The starting design is a 67-residue minibinder whose two helices, joined by a loop, lie against an archease domain-containing protein from Eubacteriales.

Target: MRRYSYLEHICDIRLKVEADSMEELFKAALDGMNSIIAGGAAEGLPESFERRICVESMDYTCLLVDFLSEVLLLTHSHYNIFSRIEIESLSSSRLEAVLHGRRVEEFDEDIKAVTYHEAEVVKNSQGNYESVIVFDI

Starting binder: DEFLEILLRMHEHLQRQAYRRLRRLRDDDDDDDDDDDYDDLVDRIMRWYRKNAEALTELAKRRAARQ

Structure prediction before any mutation:
Amino acid sequence: MRRYSYLEHICDIRLKVEADSMEELFKAALDGMNSIIAGGAAEGLPESFERRICVESMDYTCLLVDFLSEVLLLTHSHYNIFSRIEIESLSSSRLEAVLHGRRVEEFDEDIKAVTYHEAEVVKNSQGNYESVIVFDI
Amino acid sequence: DEFLEILLRMHEHLQRQAYRRLRRLRDDDDDDDDDDDYDDLVDRIMRWYRKNAEALTELAKRRAARQ
């Protein structure tokens, strides 16, 4: 007897974000990532967890990806959706903020990694900042 | 030469980020009672590292070409 099968493959999700300021771009990316992970399941749940973060990176593009990666790790570590962020400082190389999380029982999607693929923070023809973020599922 | 410098800096950054995250997990293991959670989080950090190491050559090419 011989057997083989093709196992389920992993798909990527491509999120596009656009905002009129860099702080709003980071918040839009956070909202988009949380929507993939939990949809609307955290809405109305109490904020019961808080975590300070400091993220340092090479430029705004890498900082955005590294920020989302940090939040994703914290999300899985604490089973919290960090739906609100208080940004204390943001530069091209550094973000300091406080995340506020809501405890959840389960996730809709299991994002495995936030990747640098296709990520590029640019100013578009509308004068807004935008980027694509590719999630490994 | 500019491409190589960018690529090397990106690889160093990726290694530093992975190390920081792994160290923080070790320092925080007192909060969780389950070794399965620790192993899963290590696996997630290492997958992040692997996927992004694959991306760095093309990203560095794009940046070298812009400047």

Helix 1 runs from target M58 toward the acidic D66 and E70. Helix 2 covers target L73 and H76, follows the strand at K112 to V114, and surrounds the loop residue Y116, with salt bridges to target D59, D110, E120 and D136. All structures and the effects of all replacements are computed predictions, not measurements.

Each design alters the parent sequence, the best binder up to that point. Replaced positions always belong to the binder.

## Design 1

With R to M at position 24, D to H at 37 and T to V at 57, the design is expected to be a stronger binder. M24 trades a salt bridge to target E70 for packing against L73 and L74, while H37 newly reaches target S77 and Y79. V57 makes no lasting contact. Better coverage of this partly hydrophobic helix probably helps, and all three replacements carry forward.

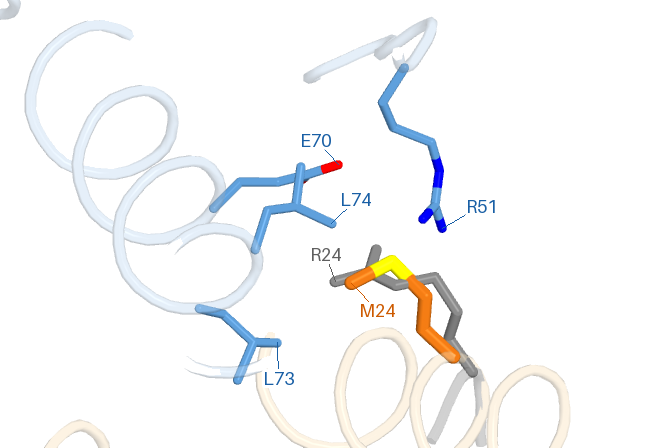
R to M at position 24 beside target E70, L73 and L74, with the old side chain gray, the new one orange and target residues blue. The close-ups each come from a single predicted structure, whose polar contacts are dashed; the text follows the consensus of the predictions, so the two can differ.

## Design 2

L to V at position 14, Q to D at 17, R to Q at 47 and R to M at 66 together underperform badly in silico. D17 loses a hydrogen bond to the target E56 backbone and puts negative charge beside target D66. Salt bridges to target D136 and E120 also disappear, suggesting an electrostatic penalty.

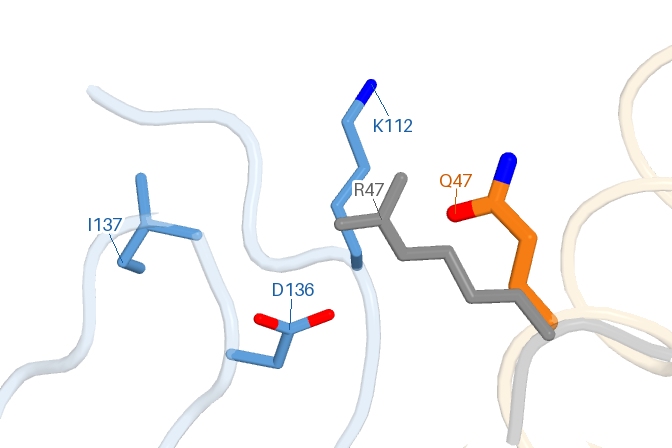
R to Q at position 47, near target K112 and D136.

## Design 3

R to M at position 21, L to E at 25 and R to Q at 62 are expected to give a much weaker binder. No reliable placement emerges, so the new contacts are unknown. Binder R21 and L25 both rest on target L73 in the parent sequence, and a carboxylate may suit that surface poorly.

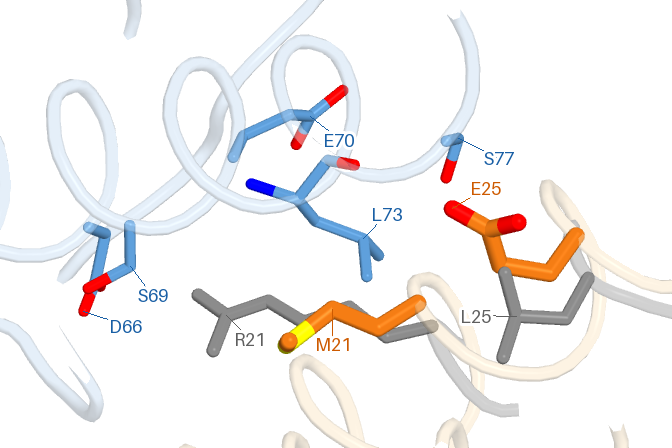
R to M at position 21 and L to E at 25, overlaid on the parent pose near target L73.

## Design 4

The design with D to N at position 28, R to Y at 44 and R to K at 47 underperforms by a wide margin in silico. Salt bridges to target R51, D110 and D136 go, respectively. Y44 packs against target L72, H76 and K112, apparently without making up for them.

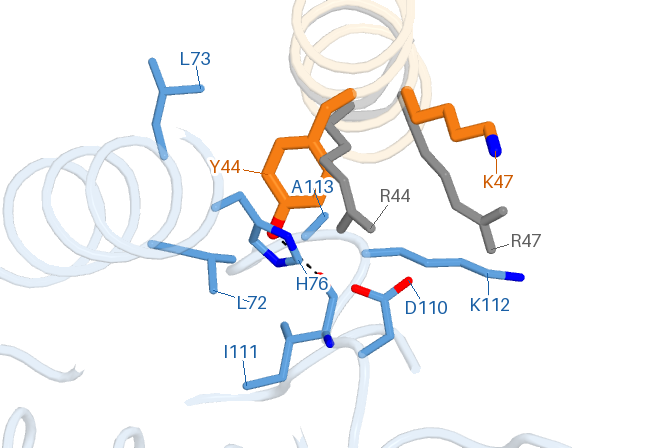
R to Y at position 44 and R to K at 47, with target H76, D110 and K112.

## Design 5

R to P at position 20, R to K at 21, K to R at 51 and L to F at 59 leave predicted binding about unchanged. The new arginine pairs with target D12, and F59 adds contact with target C62. Proline, generally awkward in helices, drops the bridge to target E70. Gains and losses may cancel, and the parent sequence stays.

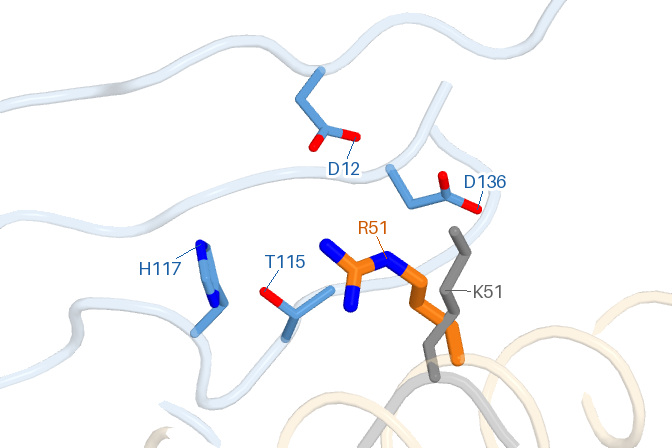
K to R at position 51, among target D12, T115 and D136.

## Design 6

A weaker binder is expected from A to E at position 55, L to A at 59 and R to K at 62. Positions 55 and 59 both let go of target Y116, and K62 lacks arginine's links to target A119 and E120. Uncovering the tyrosine ring is one plausible cost.

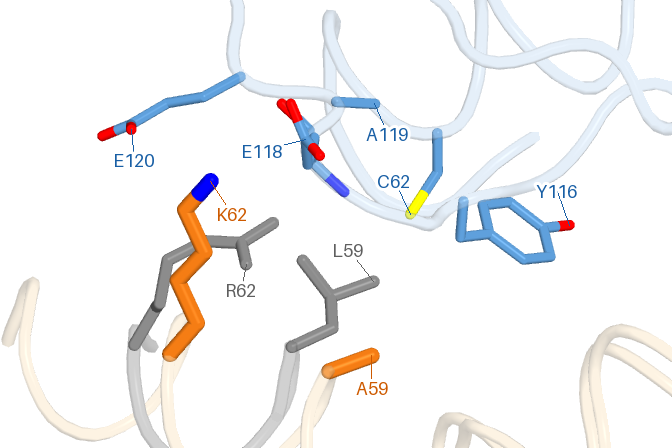
R to K at position 62 and L to A at 59, near target Y116 and E120.

## Design 7

Combining W to Q at position 48, A to S at 55 and L to Q at 56 roughly matches the parent sequence in silico. Q48 preserves tryptophan's contact with target A113 and its hydrogen bond to the V114 backbone. S55 adds a bond to the target Y116 backbone, perhaps offsetting looser packing by Q56. None is kept.

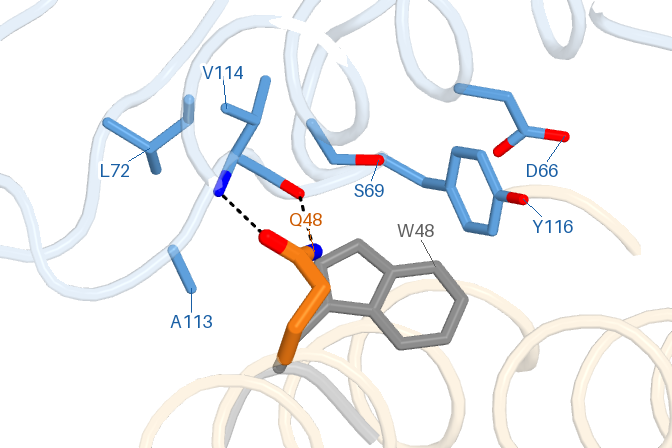
W to Q at position 48, with target S69, A113 and V114.

## Design 8

R to K at position 20, L to V at 25, D to F at 29 and R to Y at 47 together outperform the parent sequence in silico. Y47 exchanges a salt bridge to target D136 for a hydrogen bond and lies against K112, A113 and D136. K20 keeps its bridge to target E70 and bonds to the C54 backbone, F29 reaches target S77, and V25 stays on target L73. The broader interface may explain the gain, and this becomes the parent sequence.

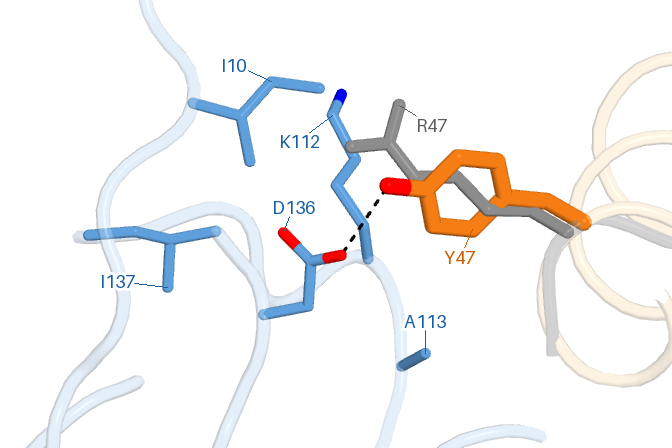
R to Y at position 47, beside target K112, A113 and D136.

## Design 9

With R to F at position 21, R to I at 62 and R to F at 66, a far weaker binder is expected. Its position on the target is uncertain. Hydrophobic side chains cannot supply the bridges from position 21 to target D66 or from position 66 to target E120, which may contribute.

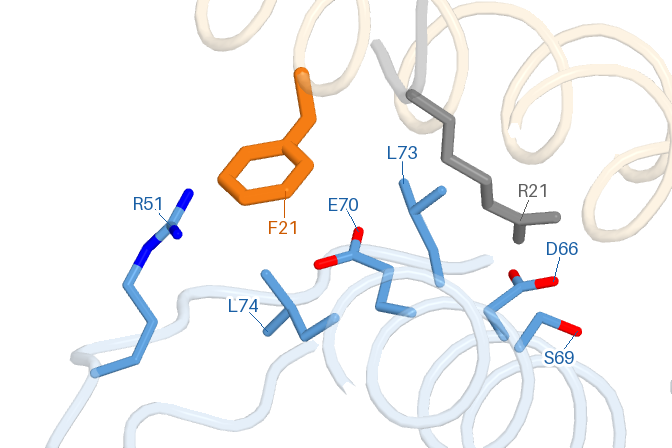
R to F at position 21, overlaid on the parent pose near target D66 and L73.

## Design 10

H to F at position 13, F to E at 29, H to Y at 37 and R to K at 44 sharply underperform in silico. F13 still packs but cannot make histidine's hydrogen bonds to target S57 and D66. E29 leaves target S77, Y37 stops packing against target S77 and Y79, and K44 loses hydrogen bonds to target H76 and I111. Any of these could matter.

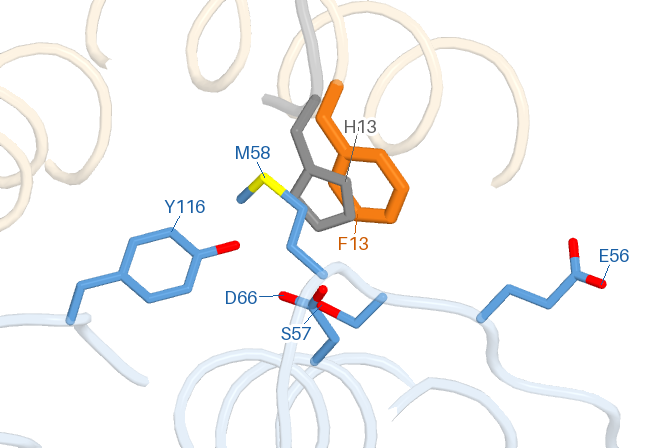
H to F at position 13, with target S57, M58 and D66.

## Design 11

The design carrying R to N at position 9, M to W at 10 and L to F at 41 is expected to be a weaker binder. N9 only grazes target M58, though W10 extends to target C62 and Y116. F41 keeps leucine's partners, but nearby binder H37 loses target H76, S77 and Y79, possibly through crowding.

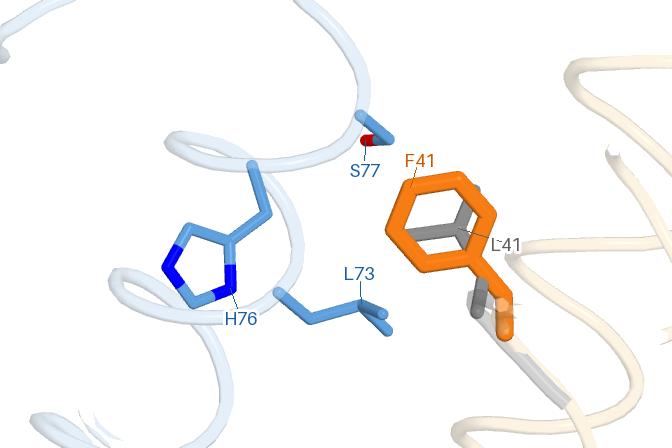
L to F at position 41, against target L73, H76 and S77.

## Design 12

K to R at position 20, R to H at 21, M to R at 24 and D to E at 33 underperform heavily in silico. There is no dependable complex to explain why. Returning charge to position 24, where methionine covers target L73 and L74, is one candidate.

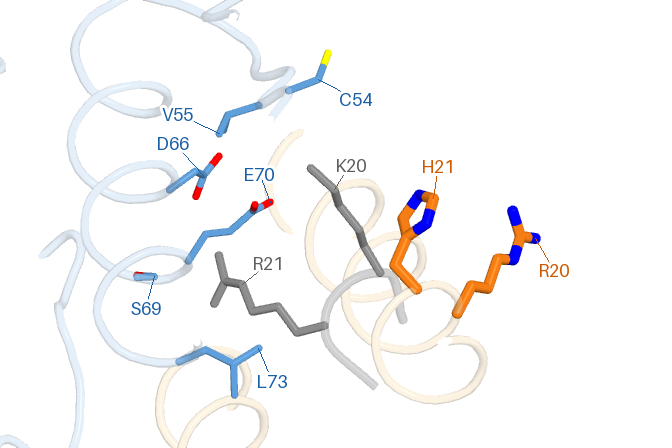
K to R at position 20 and R to H at 21, overlaid on the parent pose near target D66 and E70.

## Design 13

Predicted binding holds about level with Q to L at position 17, I to T at 45 and R to K at 62. L17 stays against target D66 without the bond to the E56 backbone, T45 eases off target L73, and position 62 remains peripheral. New contacts from binder R21 to target S69 and E70 may compensate. The parent sequence is retained.

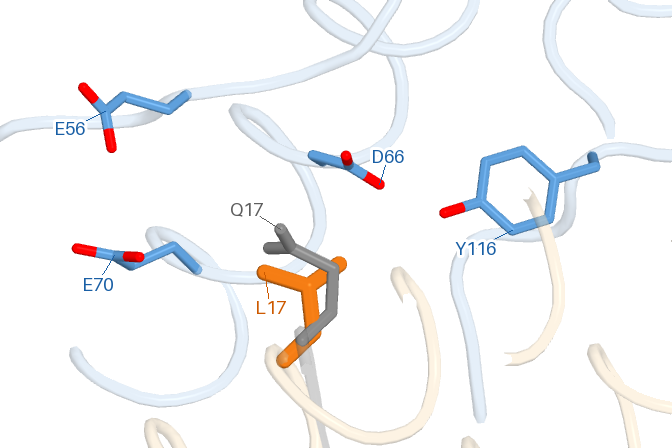
Q to L at position 17, near target E56 and D66.

## Design 14

L to A at position 14, R to L at 21 and F to L at 29 are expected to make a much weaker binder. The design cannot be placed with confidence. It shrinks the side chains that meet target Y116 and S77 and removes a charged partner of target D66, all possible causes.

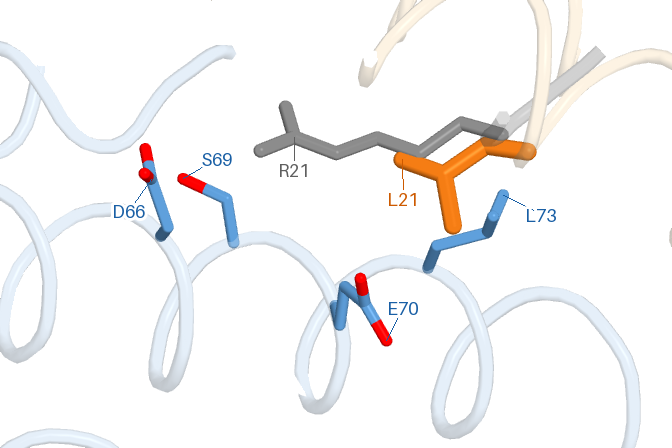
R to L at position 21, overlaid on the parent pose near target D66, S69 and L73.

## Design 15

Reverting K to R at position 20, H to D at 37, Y to R at 47 and V to T at 57 underperforms in silico. The arginines form salt bridges to target E70 and D136, but the bond to target C54 and the tyrosine's contact with target A113 are gone. D37 leaves target H76, S77 and Y79, and position 57 still has no steady partner. Charge pairing seems not to replace the lost contacts.

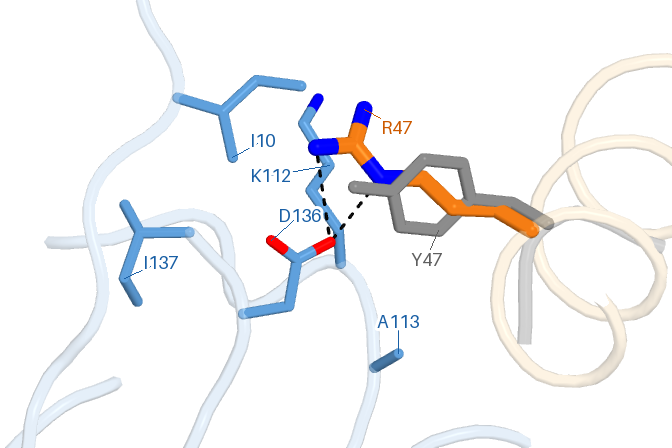
Y to R at position 47, with target I10, K112 and D136.

## Design 16

A far weaker binder is expected after L to K at position 14, L to I at 59, R to I at 62 and R to K at 63. No trustworthy arrangement is found. Both leucines touch target Y116 in the parent sequence, so added charge or altered branching may disturb that patch. Lysine at 63 might also pair less well with target D59.

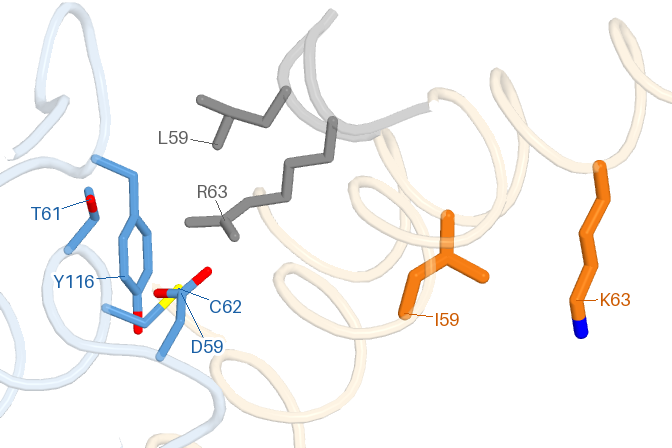
R to K at position 63 and L to I at 59, overlaid on the parent pose near target D59 and Y116.

## Design 17

H to V at position 13, Q to R at 17, K to M at 20 and M to N at 24 together underperform in silico. R17 gains a salt bridge to target D66, but the other three positions lose their hold on target residues including S57, E70 and L73. That loss along helix 1 probably outweighs the new bridge.

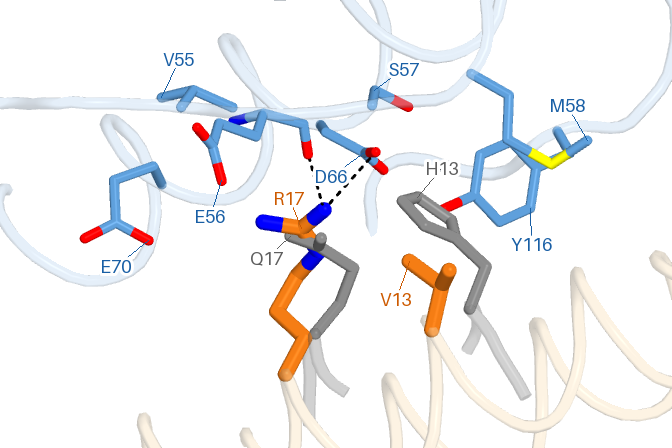
Q to R at position 17 and H to V at 13, near target E56, S57 and D66.

## Design 18

With M to L at position 10, R to H at 21 and L to M at 59, the design outperforms the parent sequence in silico. L10 keeps the contact with target M58. H21 gives up the bridge to target D66 and rests on S69 as well as L73, while M59 reaches target C62 as well as Y116. Binder A55 and L56 also settle against target Y116. A closer fit may be responsible, and all three replacements carry forward.

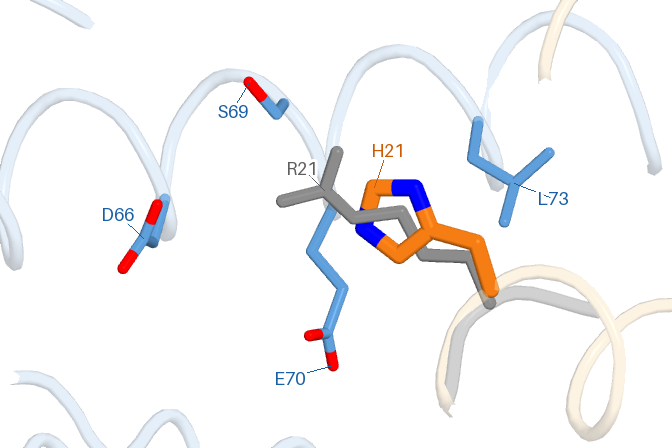
R to H at position 21, beside target D66, S69 and L73.

## Design 19

E to I at position 2, Q to V at 17 and D to E at 28 are expected to yield a much weaker binder. The binding geometry is unresolved. Position 2 has no steady contact to lose, but valine cannot reproduce glutamine's hydrogen bond to target E56, and the longer E28 may fit target R51 and H78 poorly.

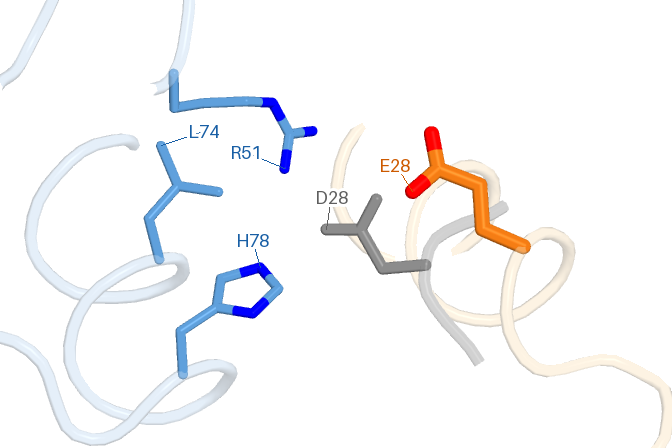
D to E at position 28, overlaid on the parent pose near target R51 and H78.

## What the predictions favor

Design 18 is the best overall and is expected to be a much stronger binder than the start. It combines the replacements from designs 1, 8 and 18.

Final binder: DEFLEILLRLHEHLQRQAYKHLRMVRDDFDDDDDDDHYDDLVDRIMYWYRKNAEALVEMAKRRAARQ

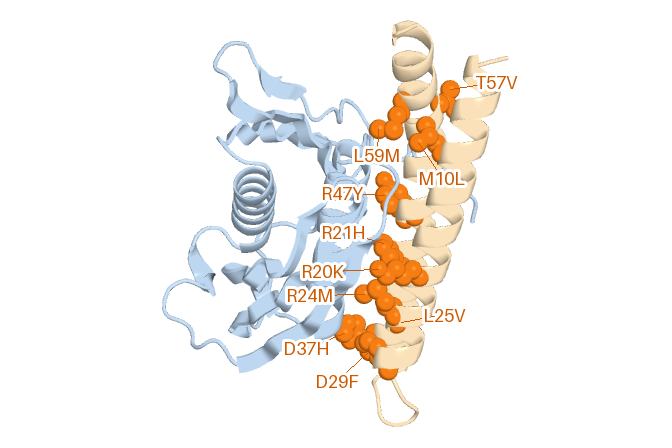
The final complex, with the target pale blue, the binder pale orange and side chains that differ from the start as orange spheres.

Every design changes several positions, so individual preferences are inferences. The predictions favor covering the target helix around L73 and S77 with hydrophobic side chains at binder positions 24, 25, 29, 41 and 45, flanked by histidines at 21 and 37. Around target Y116, they favor hydrogen bonding from binder N52 and packing from A55, L56 and M59. Tyrosine at 47 suits target K112, A113 and D136, while positions 48, 55 and 56 tolerate a polar set.

Around these patches, the predictions favor keeping the hydrogen bonds of binder H13 and the charge pairs from binder K20, D28, R44 and R66 to target E70, R51, D110 and E120, respectively. They argue against an acid at 17, a purely hydrophobic residue at 21, a polar or charged one at 24, alanine at 59, replacing L14, or removing several salt bridges at once.